Researcher: The target is the UPF0225 protein H7327_08380 from Pseudomonadota.

Target sequence: MPVKTSKRPDASTCACPACPCCSGLAYAACCGHFHQGAPVPTAGQLMRARYSAYVLHDHAFILSSWHPDTRPSVEEAGPDSQTRWLGLEVRQQTESGDTATVEFVARYKIGGRAQRLHEVSRFVREGGWWFYADGSFPKEQEQ

Starting minibinder: QNFSPRQRRILREIFRIMRREMAPLLISGAMRFSDTRRALEEAVRRGDRRGMERILRRMRQGGVDPRQLEELRRLMAQL

Here is the predicted structure of the unmutated complex.
């Protein structure tokens, strides 16, 4: 399989780069609004905005969108130069009043190894703002 | 808190691998390095081999590469 990454024009040089969250929209029309402070209307959009923030190393957004009771320390959420995110697939979403879940698969590469993270994330809305609370790993073999 | 110098060297290597492999998991918050480090230290202090295996099993559920988990298991066996 040919090596392809170093010969492609980077999205960083494009006037309207694609959003890292894989929504199919330009960043400026998608997660970029939320990174600049626009209210996030749904937990699914917050999940996409948080994923994009991880890709873009926007640590302020990652921490501020985390519910205060579960938020990691700044030190724990520190720089990660070793993970290369490869894509996000949002699968199932639920929302009931002020709670929501988002099931997703995020693919990444670390140490030259391709891996995937499969999770159901829990979100809560407080004072009109959605926050990421925590997550769980779906059971691999049964249910 | 009162690990021998040998245990500290082994734990340092374990935590280096764990922190690297668990960094992507922070996106979810399902499994935190700080909590996992503390749980492992407690398991080592008590000789709790089942606790160590539970940690590895949860890392596998989070998608950590099985080869890295086997290396961690090898290191934990030296504790």
């Amino acid at each position: 399989m040919p090596v392809k990454t170093s010969k492609r024009p980077d999205a960083s040089t494009c006037a309207c780069p694609a959003c890292p969250c894989c929504s199919g929209l330009a960043y400026a029309a998608c997660c970029g609004h939320f990174h600049q402070g626009a209210p996030v209307p749904t937990a699914g959009q917050l999940m996409r905005a948080r994923y994009s923030a991880y890709v873009l190393h926007d640590h302020a957004f990652i921490l501020s969108s985390w519910h205060p009771d579960t938020r990691p320390s700044v030190e724990e959420a520190g720089p990660d130069s070793q993970t290369r995110w490869l894509g996000l697939e949002v699968r199932q979403q639920t929302e009931s009043g002020d709670t929501a879940t988002v099931e997703f698969v995020a693919r990444y590469k670390i140490g030259g190894r391709a891996q995937r993270l499969h999770e159901v994330s829990r979100f809560v809305r407080e004072g009109g703002w959605w926050f990421y609370a925590d997550g769980s790993f779906p059971k691999e073999q049964e249910q | 808190q009162n690990f021998s110098p040998r245990q500290r060297r082994i734990l340092r290597e374990i935590f280096r691998i764990m922190r690297r492999e668990m960094a992507p998991l922070l996106i979810s918050g399902a499994m935190r390095f700080s909590d996992t480090r503390r749980a492992l230290e407690e398991a080592v202090r008590r000789g709790d081999r089942r606790g160590m295996e539970r940690i590895l099993r949860r890392m596998r559920q989070g998608g950590v590469d099985p080869r890295q988990l086997e290396e961690l298991r090898r290191l934990m066996a030296q504790l």

Modeller: All structures and binding effects here are computed, not measured.

Researcher: The first mutant carries p.Leu26Ala and p.Ile27Met, in binder helix 1. Leu26 lies against target Tyr54, Trp66, Pro72 and Ala77, and Ile27 against Met47, Tyr51, Tyr54 and Trp85. What happens?

Modeller: The modelled interface improves greatly, and this mutant becomes the incumbent. Ala26 retains only the backbone hydrogen bond to target Tyr54. Met27 gives up Met47 but adds Phe104 and Leu117. Flexible, unbranched methionine probably suits this aromatic pocket, though the smaller residue at 26 may also contribute.

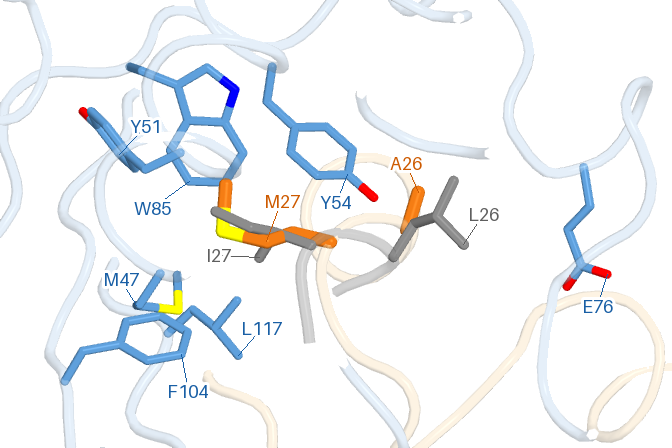
Mutations p.Ile27Met and p.Leu26Ala near target Tyr54, Trp85 and Phe104, with old side chains gray, new ones orange and target residues blue. Each close-up shows one of several predicted models, with close polar atoms joined by dashes; the description keeps to bonds found in a majority of the models.

Researcher: What about p.Ala23Thr with p.Arg60Gln? Ala23, in helix 1, grazes target Asp80 and Thr83, while Arg60, in helix 3, has no lasting partner.

Modeller: That mutant is inferior by the score. Thr23 rests against Asp80, and Gln60 stays off the target. The contacts offer no explanation, although threonine is generally a poorer helix former than alanine.

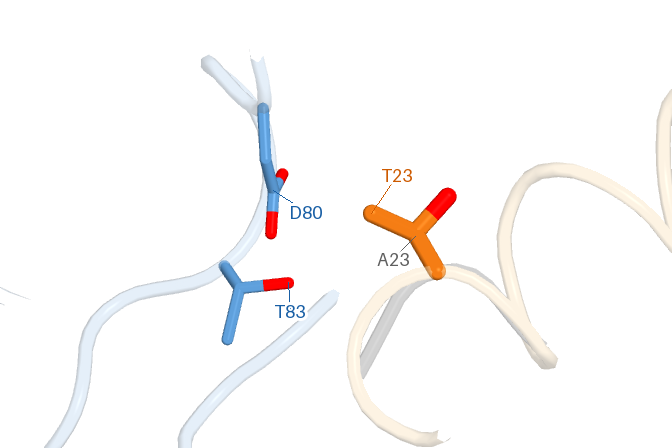
Mutation p.Ala23Thr beside target Asp80 and Thr83.

Researcher: Take p.Glu21Leu, p.Met31Gln and p.Ser34Tyr. Glu21, in helix 1, forms a salt bridge with target Arg113. Met31, in the following loop, meets Phe137, and Ser34, in helix 2, hydrogen-bonds to Glu76.

Modeller: The mutant is far less likely to bind, by the model, and cannot be placed reliably. Losing a charge pair, a greasy contact and a small hydrogen-bonding group together may be too much.

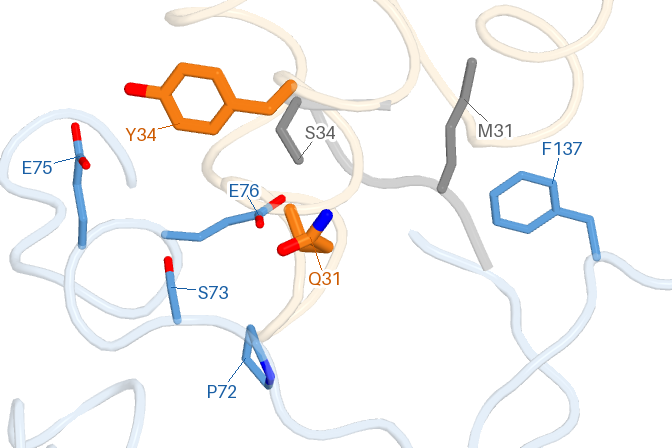
Mutations p.Met31Gln and p.Ser34Tyr laid onto the earlier pose, near target Glu76 and Phe137.

Researcher: And p.Gln61Glu with p.Gly62Ala, in helix 3? Gln61 leans on target Phe137, and Gly62 skims Arg116, Leu117 and Phe137.

Modeller: The score is essentially unchanged, so the incumbent stays. Both new residues touch Phe137, but binder Ser28 loses target Leu117, and binder Arg32 loses Glu76. Gains and losses may cancel.

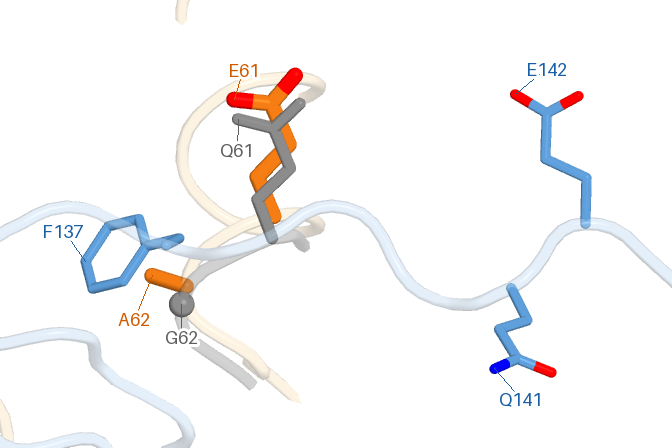
Mutations p.Gly62Ala and p.Gln61Glu near target Phe137.

Researcher: Next come p.Arg32Pro, p.Gln61Asp and p.Asp65Glu. Loop residue Arg32 hydrogen-bonds to the target's Thr70 backbone and contacts Pro72 and Glu76. Gln61 meets Phe137, while Asp65, in a later loop, pairs with Arg113 and touches Gln115.

Modeller: The calculation strongly disfavors them. Asp61 keeps Phe137, and Glu65 keeps the salt bridge while adding a backbone hydrogen bond to Gln115. Pro32, however, only brushes Glu76. Proline lacks arginine's reach and hydrogen-bond donors, making it the likeliest cause.

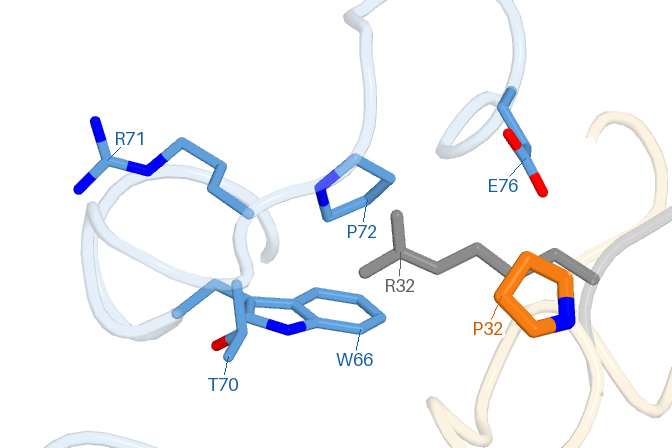
Mutation p.Arg32Pro near target Thr70, Pro72 and Glu76.

Researcher: How do p.Glu21Asp and p.Gln61Ile fare, given Glu21's salt bridge to target Arg113 and Gln61's contact with Phe137?

Modeller: The modelled interface deteriorates. Ile61 touches Phe137 and Glu140, and new contacts form elsewhere, but Asp21 has no stable partner and binder Gln68 loses Arg113. Aspartate keeps the charge yet seems too short for the bridge.

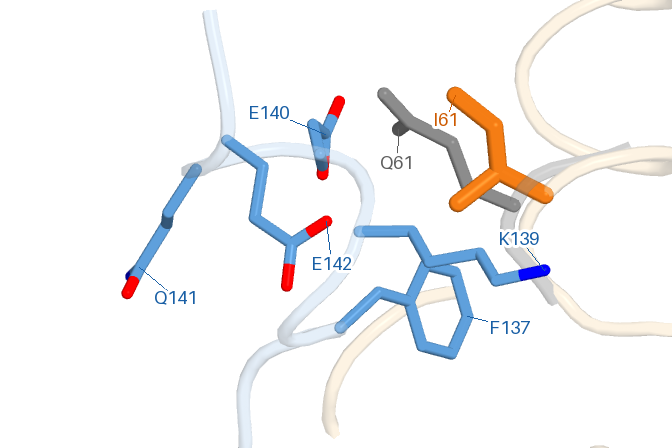
Mutation p.Gln61Ile near target Phe137 and Glu140.

Researcher: Suppose p.Gln61Ile comes with p.Pro24Ala and p.Gln68Glu. Gln61 again starts on target Phe137. Pro24, in helix 1, nestles among Thr83, Trp85, Tyr108 and Ile110, and Gln68, in helix 4, lies along Arg113.

Modeller: By the score, this is inferior. Ile61 again adds Glu140, but Ala24 holds only Trp85 and Tyr108, and Glu68 hardly reaches Arg113 despite its opposite charge. Proline's ring may fill that patch better, though isoleucine at 61 could share the blame.

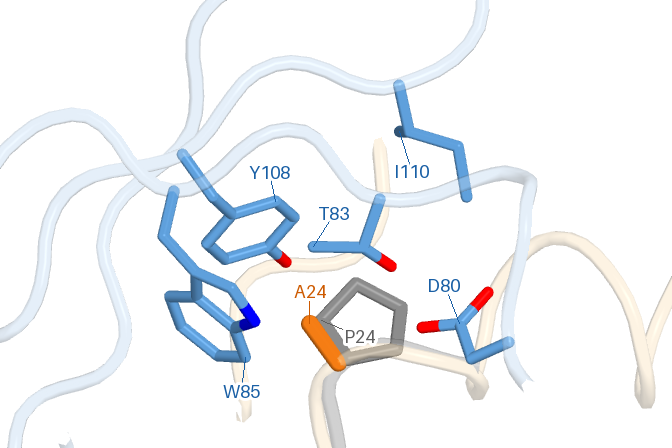
Mutation p.Pro24Ala near target Thr83, Trp85, Tyr108 and Ile110.

Researcher: What if p.Pro24Ala is paired with p.Met27Pro? Pro24 occupies that same patch, and Met27 sits among target Tyr51, Tyr54, Trp85, Phe104 and Leu117.

Modeller: Binding becomes much less likely, by the model. The binder adopts a different pose, with neither new residue engaging the target. Proline at 27 probably leaves the pocket unfilled and disturbs the helix.

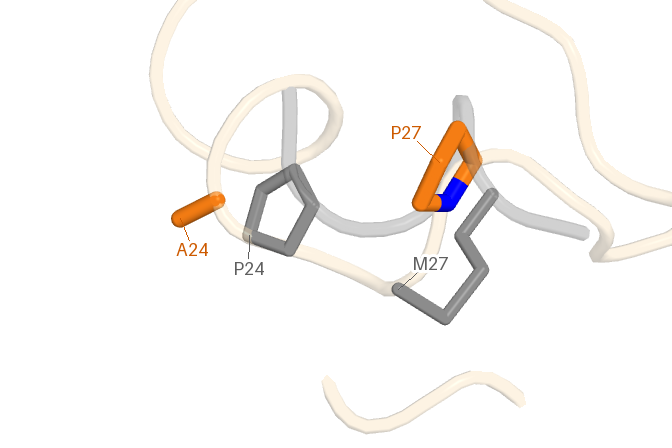
Mutations p.Met27Pro and p.Pro24Ala, with the old binder laid onto the new pose.

Researcher: Consider p.Arg20Lys and p.Met27Gln. Arg20, in helix 1, touches target Gln82 and Ile110 near the like-charged Arg113, while Met27 fills the aromatic pocket.

Modeller: This pair is heavily disfavored by the calculation. The pose shifts, neither replacement holds a contact, and the binder's backbone hydrogen bonds to target Tyr54 and Tyr132 disappear. Glutamine is about methionine's size, but its polar amide presumably suits the pocket poorly.

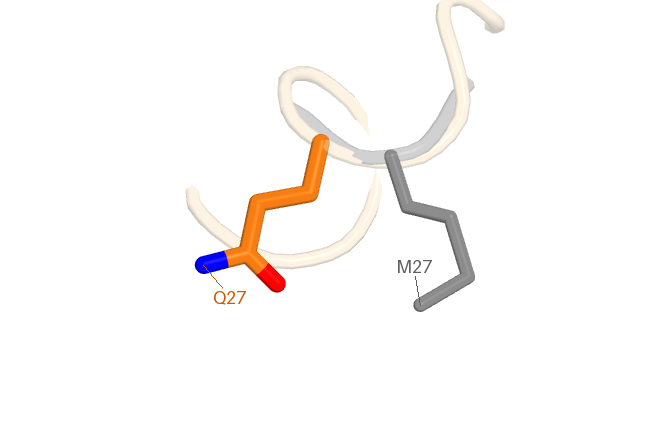
Mutation p.Met27Gln, with the old binder laid onto the new pose.

Researcher: Now p.Met27Trp, p.Arg32Ser and p.Gly63Gln. Met27 is in the pocket, and Arg32 holds target Thr70, Pro72 and Glu76. Loop residue Gly63 lightly contacts Tyr108, Gln115 and Arg116.

Modeller: The modelled interface deteriorates sharply. Trp27 keeps most pocket partners but loses Tyr51, and takes over from binder Ala26 the backbone bond to Tyr54. Ser32 hydrogen-bonds to Glu76 but abandons Thr70 and Pro72, and Gln63 bonds to the target's His118 backbone. Tryptophan's bulk and the missing arginine are both plausible causes.

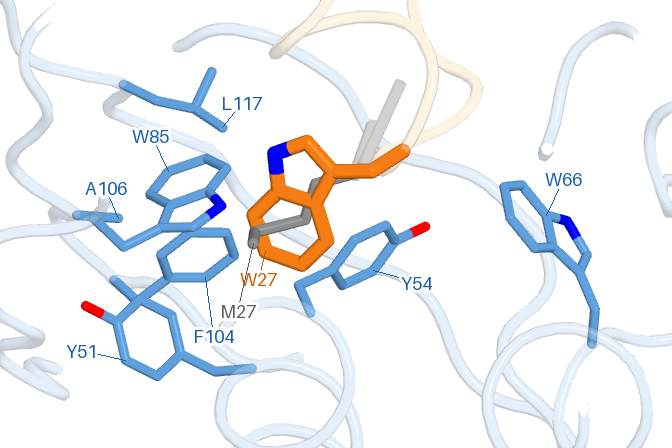
Mutation p.Met27Trp among target Tyr51, Tyr54, Trp85 and Phe104.

Researcher: What of p.Arg58Tyr and p.Gln61Asn in helix 3? Arg58 just reaches target Phe137, and Gln61 rests on it.

Modeller: The mutant is less likely to bind, by the model. Both replacements lie against Phe137, and binder Ser34 gains a backbone hydrogen bond to target Glu76, so the contacts leave the decline unexplained.

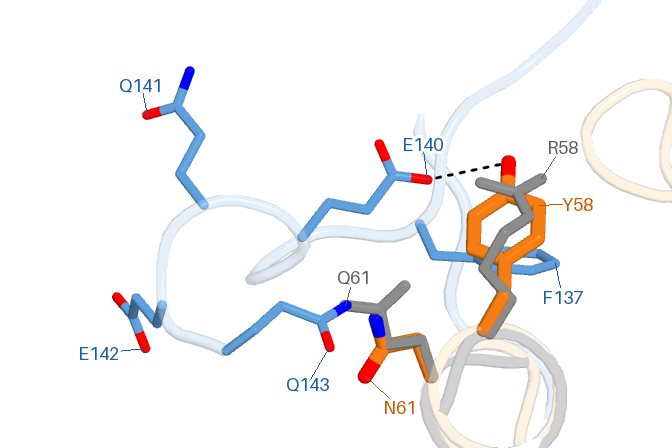
Mutations p.Gln61Asn and p.Arg58Tyr near target Phe137.

Researcher: In the loop after helix 1, take p.Ala30Arg, p.Met31Gln and p.Arg32Ala. Ala30 sits against target Gly135, Ser136 and Phe137, Met31 against Phe137, and Arg32 against Thr70, Pro72 and Glu76.

Modeller: They are far inferior by the score, and no trustworthy pose emerges. Arginine may not fit alanine's space, glutamine is more polar than methionine, and Ala32 has no side chain to bond to Thr70. These effects cannot be separated.

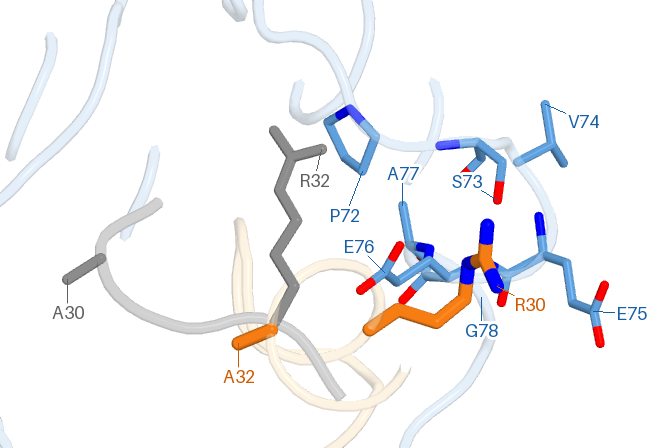
Mutations p.Ala30Arg and p.Arg32Ala laid onto the earlier pose, near target Pro72 and Glu76.

Researcher: And p.Phe33Leu with p.Gln68Arg? Phe33, in helix 2, grazes target Glu76, while Gln68 contacts Arg113.

Modeller: The calculation disfavors this mutant. Leu33 is just as peripheral as phenylalanine, but Arg68 brings a positive charge close to Arg113. Repulsion is a reasonable inference.

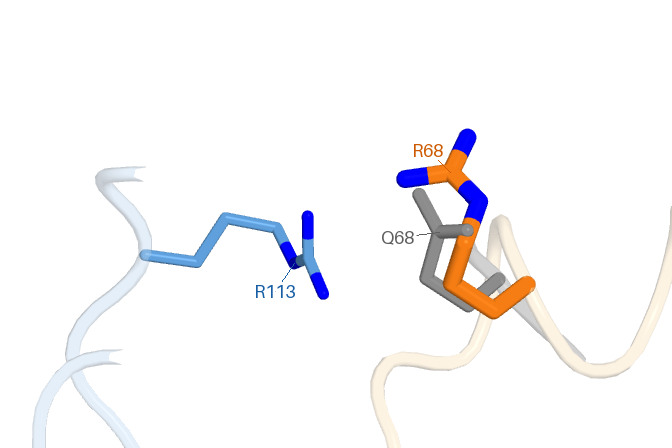
Mutation p.Gln68Arg beside target Arg113.

Researcher: How about p.Met27Tyr, p.Val64Tyr and p.Gln68Tyr? Met27 occupies the pocket, loop residue Val64 skims target Gln115, and Gln68 meets Arg113.

Modeller: By the model, this mutant is much less likely to bind. Tyr27 keeps Tyr54 but turns toward target Ala77, Gly78 and Asp80, leaving the rest of the pocket. Tyr64 and Tyr68 find no steady partners. The vacated pocket probably outweighs Tyr27's new hydrogen bonds.

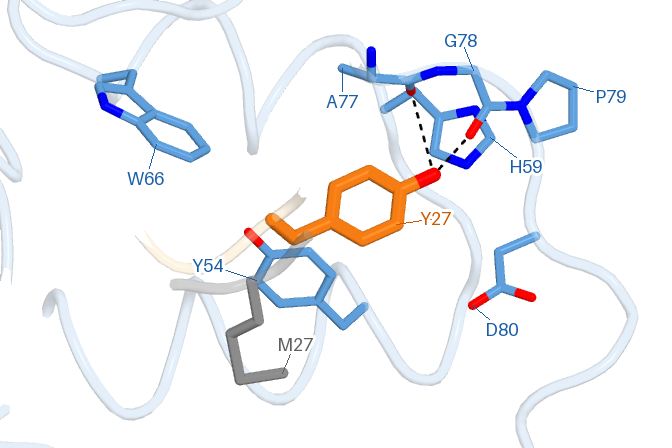
Mutation p.Met27Tyr near target Tyr54, Ala77, Gly78 and Asp80.

Researcher: Then p.Ala26Arg, p.Met31Leu and p.Phe33Tyr. Ala26 hydrogen-bonds through its backbone to target Tyr54, Met31 lies on Phe137, and Phe33 grazes Glu76.

Modeller: This mutant is superior by the score and becomes the incumbent. Arg26 keeps the Tyr54 bond, hydrogen-bonds to the backbone of target Gly78 and Pro79, and lies against Asp80. Leu31 preserves the Phe137 contact, while Tyr33 has no lasting partner. Arginine's reach into that acidic loop plausibly explains the gain, though no mutant isolates it.

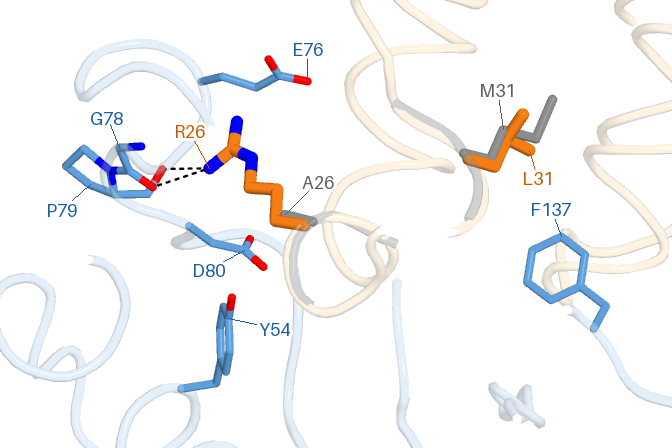
Mutations p.Ala26Arg and p.Met31Leu near target Gly78, Pro79, Asp80 and Phe137.

Researcher: From there, what do p.Glu21Pro, p.Arg32Tyr and p.Ser34Phe do? Glu21 pairs with target Arg113, Arg32 holds Thr70 and Pro72, and Ser34 bonds to Glu76.

Modeller: The modelled interface deteriorates severely, leaving no dependable pose. The side chains behind those polar links are all replaced, and proline may also distort helix 1.

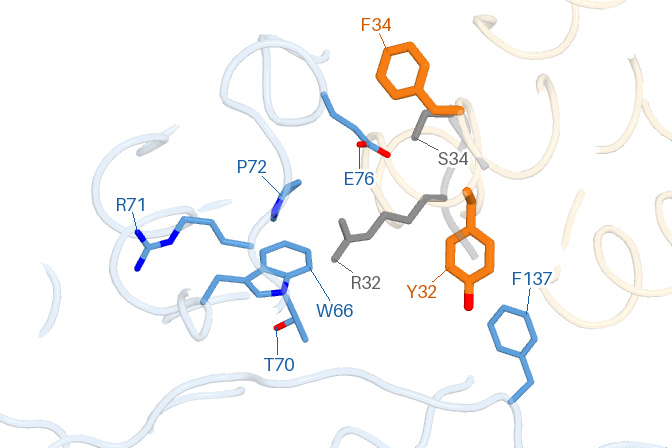
Mutations p.Arg32Tyr and p.Ser34Phe laid onto the earlier pose, near target Thr70, Pro72 and Glu76.

Researcher: And p.Ala23Arg with p.Val64Phe? Ala23 now touches target Gln82, and Val64 skims Gln115.

Modeller: They are strongly disfavored by the calculation. Arg23 adds Asp80, and Phe64 remains marginal. Elsewhere, binder Arg32 loses target Pro72, Arg58 loses Phe137, and Asp65 loses Gln115. The larger side chains may unsettle the fit, but the cause is uncertain.

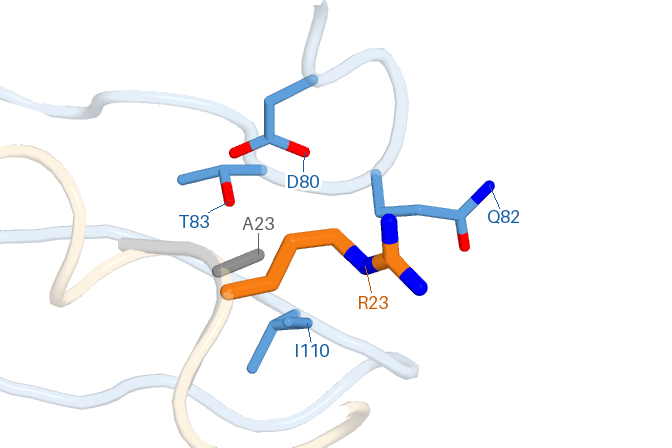
Mutation p.Ala23Arg near target Asp80 and Gln82.

Researcher: Which design is best overall?

Modeller: The incumbent, which carries p.Leu26Arg, p.Ile27Met, p.Met31Leu and p.Phe33Tyr relative to the start. It is far superior to the starting design by the score, and its interface is predicted with confidence.

Final sequence: QNFSPRQRRILREIFRIMRREMAPLRMSGALRYSDTRRALEEAVRRGDRRGMERILRRMRQGGVDPRQLEELRRLMAQL

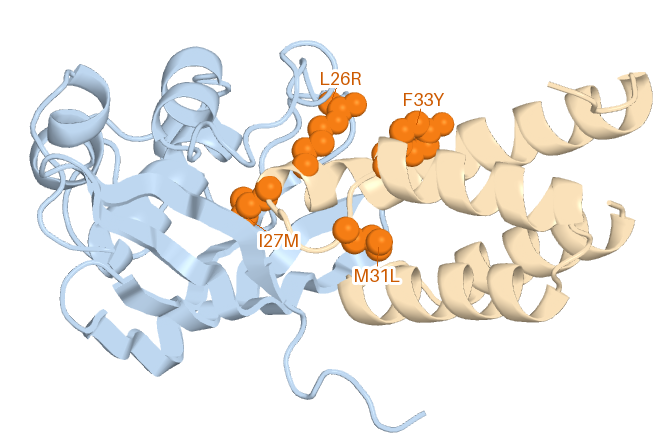
The final complex, with the target pale blue, the binder pale orange and side chains that differ from the start as orange spheres.

Researcher: What does this target want from a binder?

Modeller: The predictions favor a flexible hydrophobic side chain, methionine, at binder position 27, in the pocket of target Tyr51, Tyr54, Trp85, Phe104 and Leu117. Beside it, they favor Pro24 against target Trp85 and Tyr108, and Arg26 reaching the Gly78 to Asp80 loop. Small Ala30 and hydrophobic Leu31 cover target Phe137. The favored polar links run from binder Arg32 to the Thr70 backbone, Ser34 to Glu76, and Glu21 and Asp65 to Arg113.

They argue against proline, polar or bulky aromatic residues at 27, replacing Arg32, shortening or neutralizing Glu21, enlarging Ala23, and adding positive charge near target Arg113. Extra contacts around Phe137 bring no predicted gain. Because every mutant combines mutations, each single-position preference remains an inference.